# A nanobody on the basic surface of a YlxR family protein

The surface covered by this nanobody belongs to a YlxR family protein from Coriobacteriia. It spans a long N-terminal loop, neighbouring strands and an adjoining helical patch, and it is rich in arginine.

Target sequence: MSQQRKQPIRTCIACRSTSDKRKLLRIVKGTDGHIDCDATGKCAGRGAYLCPVTACFEMARKRRLLDRALKTSLNNDDYQRLQDQFKALIESEVPGLGTVN

Starting nanobody: QVQLVESGGGLVQPGGSLRLSCAASGFTTPPDAVAWFRQAPGKEREGVSWLEVPDGATTYVDSVKDRFTISRHNANNTVYLQMNMLKPEDTAIYYCAAWVRLPGTPDVLFDQYWGQGTQVTVSS

Numbering is sequential along each chain and follows no antibody scheme. All structures and outcomes here reflect a computer model's view of the interface, and none is a laboratory measurement. Each step changes the binder and is compared with the current lead, the best design up to that point.

## The helical patch and the centre of CDR3

Step 1 makes D32R, E52Q, T58H and V108S. Binder D32 (CDR1) and E52 (CDR2) each form salt bridges with target R16 and R68, T58 hydrogen-bonds through its backbone to target R63, and V108 (CDR3) packs against target A48 and A69. The set is predicted to be a heavy loser for binding. No reliable complex emerges. Removing acids and adding an arginine beside target arginines is plausibly costly, although the changes cannot be separated.

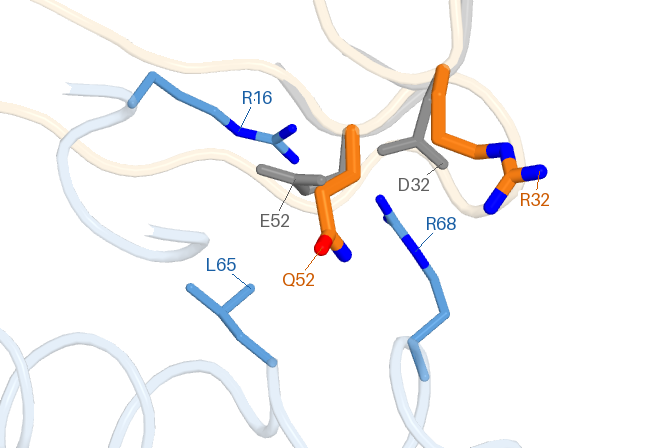
E52Q and D32R laid onto the earlier pose near target R16, L65 and R68, with old side chains gray, new ones orange and target residues blue. Only one of the repeated predictions is pictured each time, with dashes for its possible hydrogen bonds; the discussion ignores those that don't recur across predictions.

Step 2 makes L102F, V108E and L109W in CDR3, where the old residues rest on target P8, on A48 and A69, and on R10, respectively. The computed reading is a large loss in affinity, with no dependable placement of the binder. Larger rings may crowd the interface, and glutamate may be ill suited to a spot between alanines, even on a basic target.

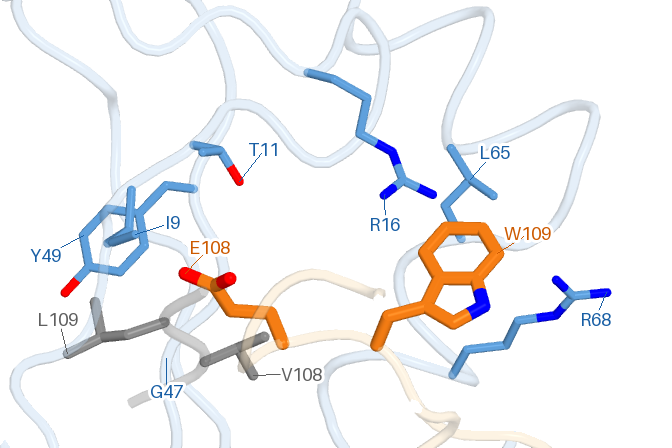
V108E and L109W near target I9, T11, G47 and Y49.

## CDR3 along the N-terminal loop and strands

Step 3 makes R101E, D111Y and Q112E. Binder R101 sits near the like charge of target R46, D111 grazes target Q7 and P8, and Q112 skims target Q4, R5, I9 and T18. Together the changes help predicted binding, and the variant becomes the current lead. E101 now forms a salt bridge with R46, Y111 lies against target K6, Q7 and P8, and E112 meets I9. Turning repulsion into attraction and covering more of the loop probably both contribute, outweighing losses such as the bridge from binder D32 to target R16.

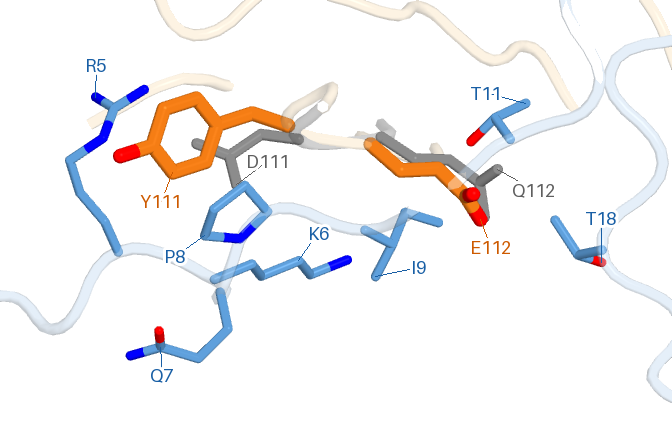
Q112E and D111Y beside target K6, Q7, P8 and I9.

Step 4 makes D107N alone. Binder D107 forms a salt bridge with target R26 and hydrogen-bonds to target Y49 and the G47 backbone. The predicted verdict is a severely impaired binder, for which no trustworthy pose is found. Asparagine is nearly the same size but is neutral and replaces an acceptor oxygen with a donor group, so the carboxylate itself appears to matter.

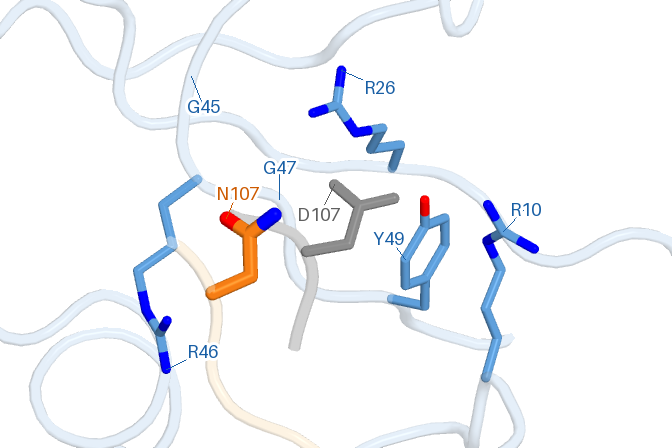
D107N laid onto the earlier pose near target R26, G47 and Y49.

Step 5 makes F110L. Binder F110 packs against target T11 and R16 and shares a backbone hydrogen bond with target I9. In the model, this change weakens binding sharply. Leucine keeps the hydrogen bond and the T11 contact but no longer reaches R16, while binder V108 and L109 lose packing on target R46 and I9. The flat ring probably spans this site and steadies its neighbours in a way leucine cannot.

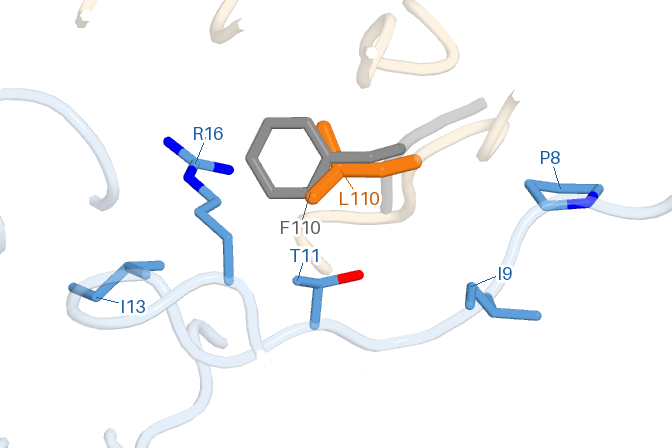
F110L among target I9, T11 and R16.

Step 6 makes V108Y. In the current lead, binder V108 nestles against target R46, G47, A48 and A69, with a backbone hydrogen bond to G47. The expected effect is a large drop in affinity. The binder has no settled pose, suggesting that tyrosine is too bulky for the site.

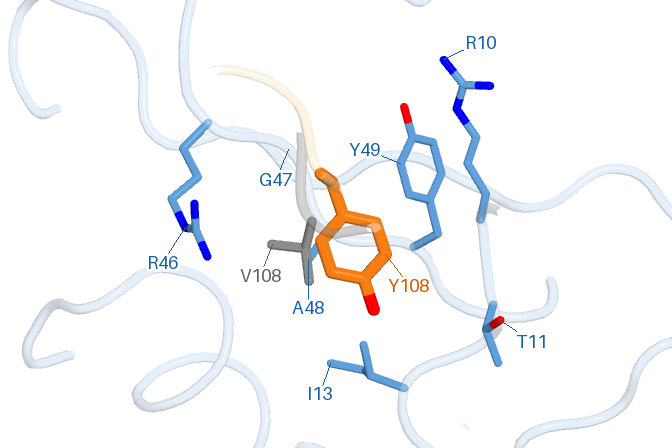
V108Y laid onto the earlier pose near target R46, G47 and A48.

Step 7 makes P30I, A57G, L102A and E112Q. Binder P30 has no consistent contact, A57 brushes target R63, and L102 and E112 rest on target P8 and I9. The combination greatly hurts predicted binding and yields no credible complex. Less packing on P8, less negative charge or looser loops could each be responsible.

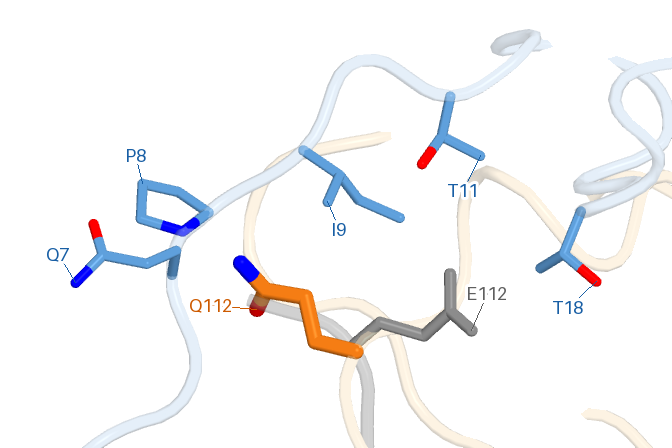
E112Q laid onto the earlier pose near target P8, I9 and T18.

Step 8 makes V108A, trimming the valine that lies against target R46, G47, A48 and A69. The modelled verdict is a badly impaired binder, again without a reliable pose. Alanine can still offer the backbone hydrogen bond, so the missing methyl groups are the likely cause. Together with V108Y, this suggests a site with a narrow size preference.

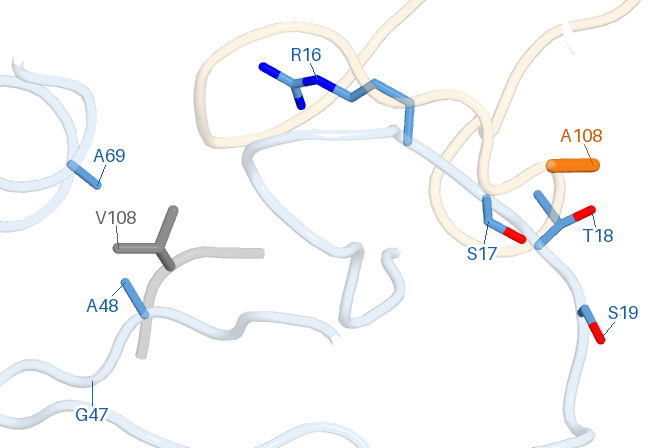
V108A laid onto the earlier pose, with target G47, A48 and A69.

## The rim formed by CDR2 and the end of CDR3

Step 9 makes P54T, D55S, T105S and E112R. Binder P54 packs against target R68, which D55 only grazes; T105 has a backbone hydrogen bond to target R46, and E112 touches target I9. The set is a predicted loser for binding. R112 gains a salt bridge with target D20 and a hydrogen bond to T18, and S105 keeps its backbone bond. However, T54 leaves R68, and binder V108 and L109 lose packing on target R46 and I9. The new contacts apparently do not compensate.

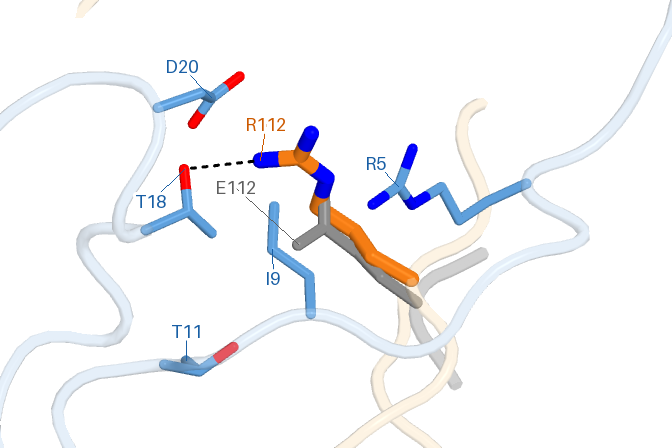
E112R near target I9, T18 and D20.

Step 10 makes A57L, T59W, Y111W and E112L. Binder A57 skims target R63, T59 rests on target M59, Y111 covers target K6 to P8, and E112 meets target I9. The computed reading is a steep loss in affinity. The new residues keep those contacts, and L112 adds target T18. Elsewhere, hydrogen bonds from binder W50 to target C15 and from binder T105 to target R46 disappear, as does L109 packing on I9. Added bulk may ease the binder out of its close fit.

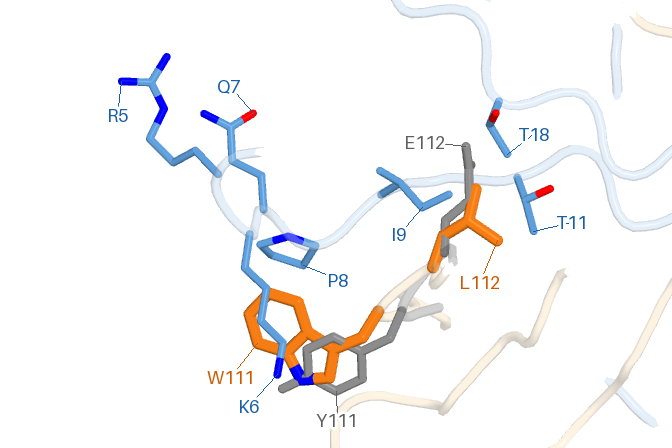
Y111W and E112L beside target K6, Q7, P8, I9 and T18.

## Around target R16 and R26

Step 11 makes A33Y, P54W, W99Q and F110I. Binder A33 lies just within reach of target R16, W99 and F110 pack against that arginine, and P54 meets target R68. These changes are modelled as very harmful to binding, and no firm pose results. Losing the aromatic rings beside R16 is a plausible cause, consistent with F110L, though the large residues at 33 and 54 may also clash.

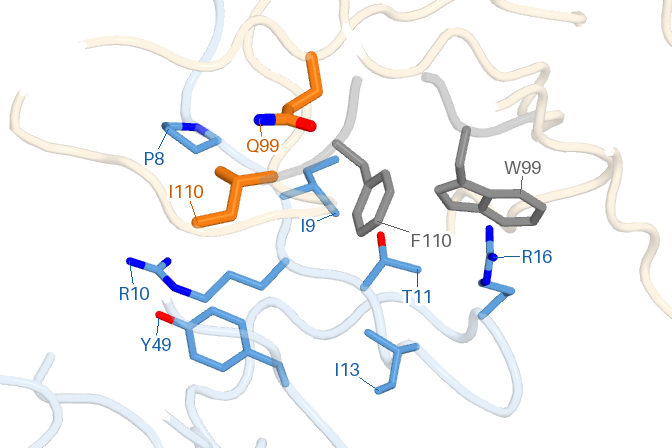
F110I and W99Q near target I9, T11 and R16.

Step 12 makes A33L, A57W, L109P and Y111F. Binder A33 and A57 lightly touch target R16 and R63, L109 lies along target P8, I9 and R10, and Y111 covers target K6 to P8. The predicted verdict is a greatly impaired binder with no dependable placement. Proline may distort the backbone between V108 and F110, both of which hydrogen-bond to the target, but its effect is not isolated.

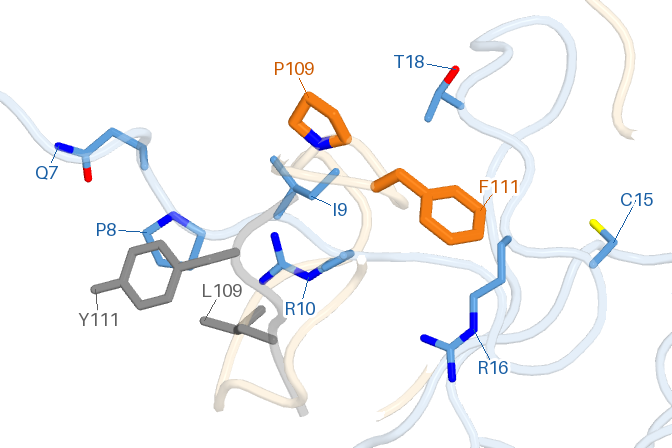
Y111F and L109P laid onto the earlier pose near target P8, I9 and R10.

Step 13 makes D107Y, replacing the aspartate that engages target R26, G47 and Y49. The change is predicted to cost a great deal of affinity. The binder shifts, Y107 lands on target C15, and the bond from binder T105 to target R46 is lost. As with asparagine, the missing carboxylate is a likely reason, here compounded by bulk.

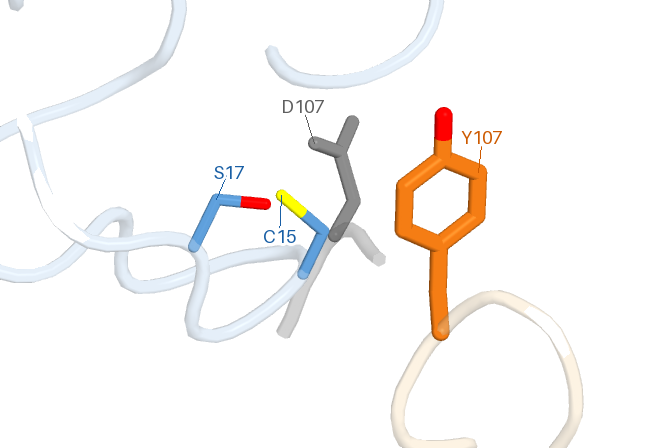
D107Y near target C15 and S17, with the old binder laid onto the new pose.

Step 14 makes A33V in CDR1, where the alanine only brushes target R16. The computed reading is a gain in affinity, and the variant becomes the current lead. Valine packs against R16, and binder Q116 reaches target M1, although binder E52 loses its bridge to R16 and Y111 leaves target K6. A modest increase in size probably fills a gap beside the arginine. Tyrosine and leucine appear here only in mixed sets, so the size limit is uncertain.

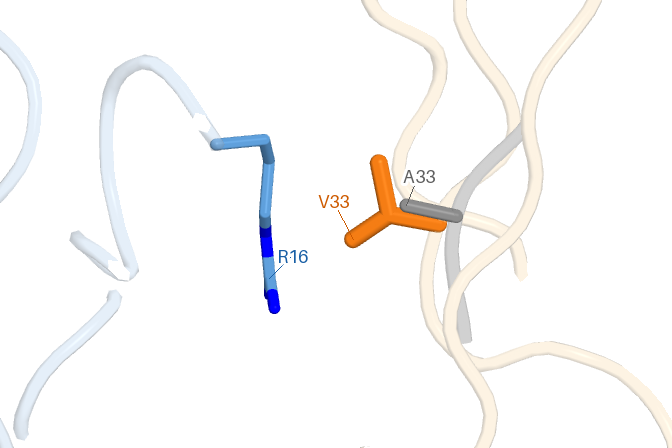
A33V beside target R16.

## Aromatic contacts and the CDR3 tip

Step 15 makes E101A, F110A, Y111F and Y113N. Binder E101 pairs with target R46, F110 packs against target T11 and R16, Y111 covers target Q7 and P8, and Y113 grazes target Q3. The set strongly hurts predicted binding and leaves the pose undetermined. Losing the F110 ring could suffice, given step 5, and removing the salt bridge probably adds to the cost.

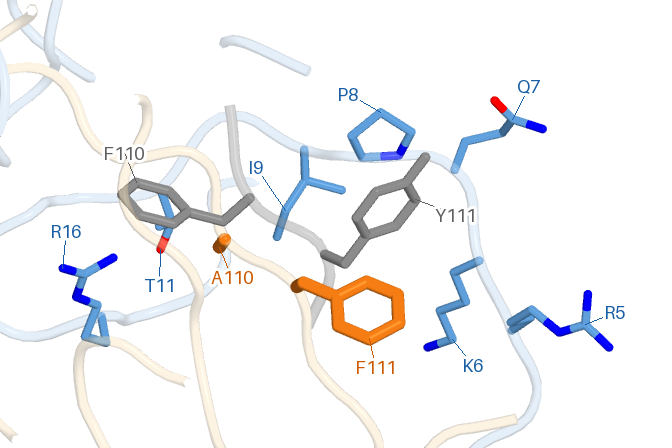
F110A and Y111F laid onto the earlier pose near target Q7, P8, T11 and R16.

Step 16 makes W50V, E52F, L102W and Y111F. Binder W50 hydrogen-bonds to the target C15 backbone and packs against C15, R16 and M59. Binder E52 touches target L65 and pairs with R68, while L102 and Y111 both rest on target P8. The modelled verdict is a much weaker binder, lacking any reliable pose. Valine cannot supply the indole hydrogen bond, nor phenylalanine the salt bridge, so these CDR2 changes are reasonable suspects.

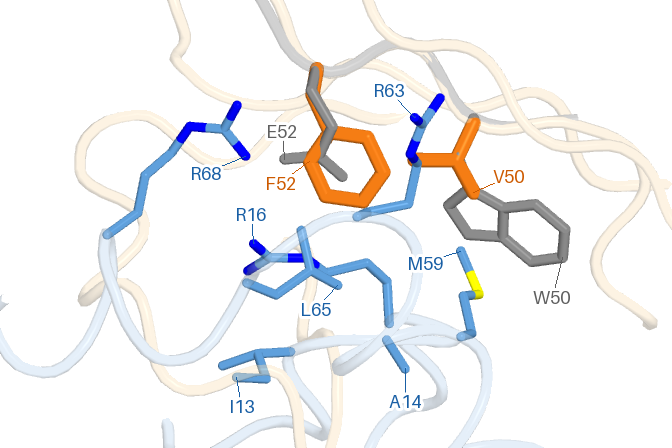
W50V and E52F laid onto the earlier pose near target R16, M59, L65 and R68.

Step 17 makes V34M, D55N, T105D and P106D. Binder V34 has no regular target contact, D55 pairs with target R68 in the current lead, and T105 and P106 make backbone hydrogen bonds to target R46 and G47, respectively. The set is a predicted winner for binding and becomes the current lead. D106 bonds to R46 through its backbone, D105 sits loosely by target R46 and K71, N55 gives up the salt bridge, and M34 stays clear of the target. Binder D32 now bridges to target R16 and R68, and E52 to target R63. An acidic loop tip plausibly suits its basic surroundings, but no single change can be credited.

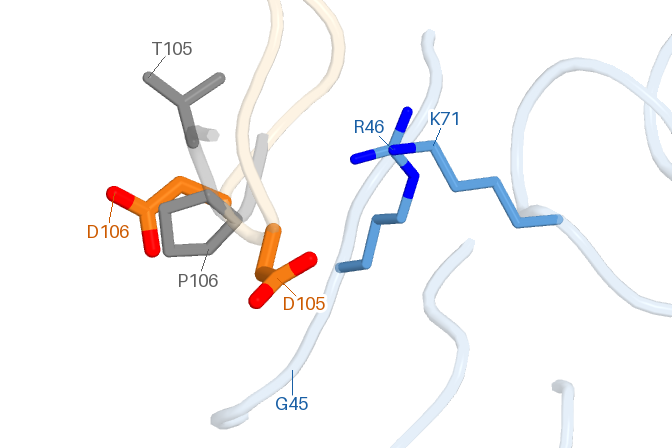
P106D and T105D near target G45, R46 and K71.

Step 18 makes D106L, at the residue whose backbone hydrogen-bonds to target R46. The computed reading is a large loss in affinity, with no convincing complex. A backbone contact alone does not explain this. Proline is tolerated here in earlier leads, so charge is not essential; leucine may instead favour a different loop shape.

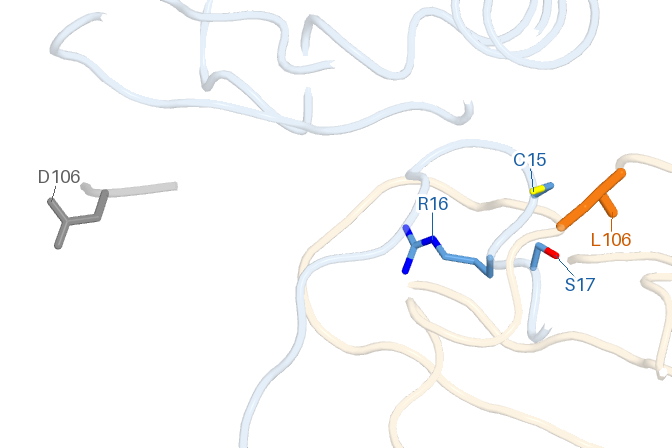
D106L laid onto the earlier pose, with target C15, R16 and S17.

## The resulting interface

The best design overall comes from step 17 and carries A33V, V34M, D55N, R101E, T105D, P106D, D111Y and Q112E. It is predicted to bind far better than the starting nanobody, with a confidently modelled interface.

Final nanobody: QVQLVESGGGLVQPGGSLRLSCAASGFTTPPDVMAWFRQAPGKEREGVSWLEVPNGATTYVDSVKDRFTISRHNANNTVYLQMNMLKPEDTAIYYCAAWVELPGDDDVLFYEYWGQGTQVTVSS

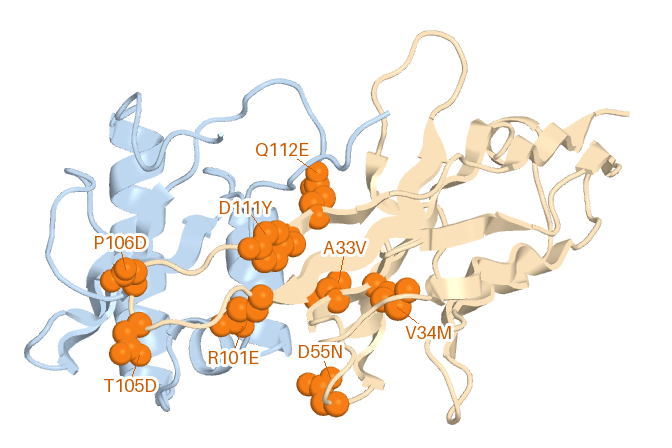
The whole final complex, with the target pale blue, the binder pale orange and side chains that differ from the start as orange spheres.

## What this target wants from a binder

The predictions favour a closely fitted CDR3 core, and single changes give the firmest evidence for it. Binder position 107 calls for aspartate, which in the final model engages target R10, R26, G47 and Y49. Position 108 suits a compact, branched valine against target A48 and A69, and position 110 an aromatic ring across target T11, I13 and R16. In CDR1, valine at 33 is preferred to alanine beside target R16.

Around this core, the predictions favour acids facing target arginines: binder D32 at R16 and R68, E52 at R63 and R68, and E101 at R46. They also favour an acidic CDR3 tip, binder W50 and W99 near target C15 and R16, and L102, L109 and Y111 along the N-terminal loop. These preferences rest mostly on combined changes and are less certain.

The models argue against neutralising binder D107, resizing V108, removing the F110 ring or placing leucine at 106. More tentatively, they discourage positive charges opposite target arginines and extra bulk at the rim, where a new contact can come at the expense of the central fit.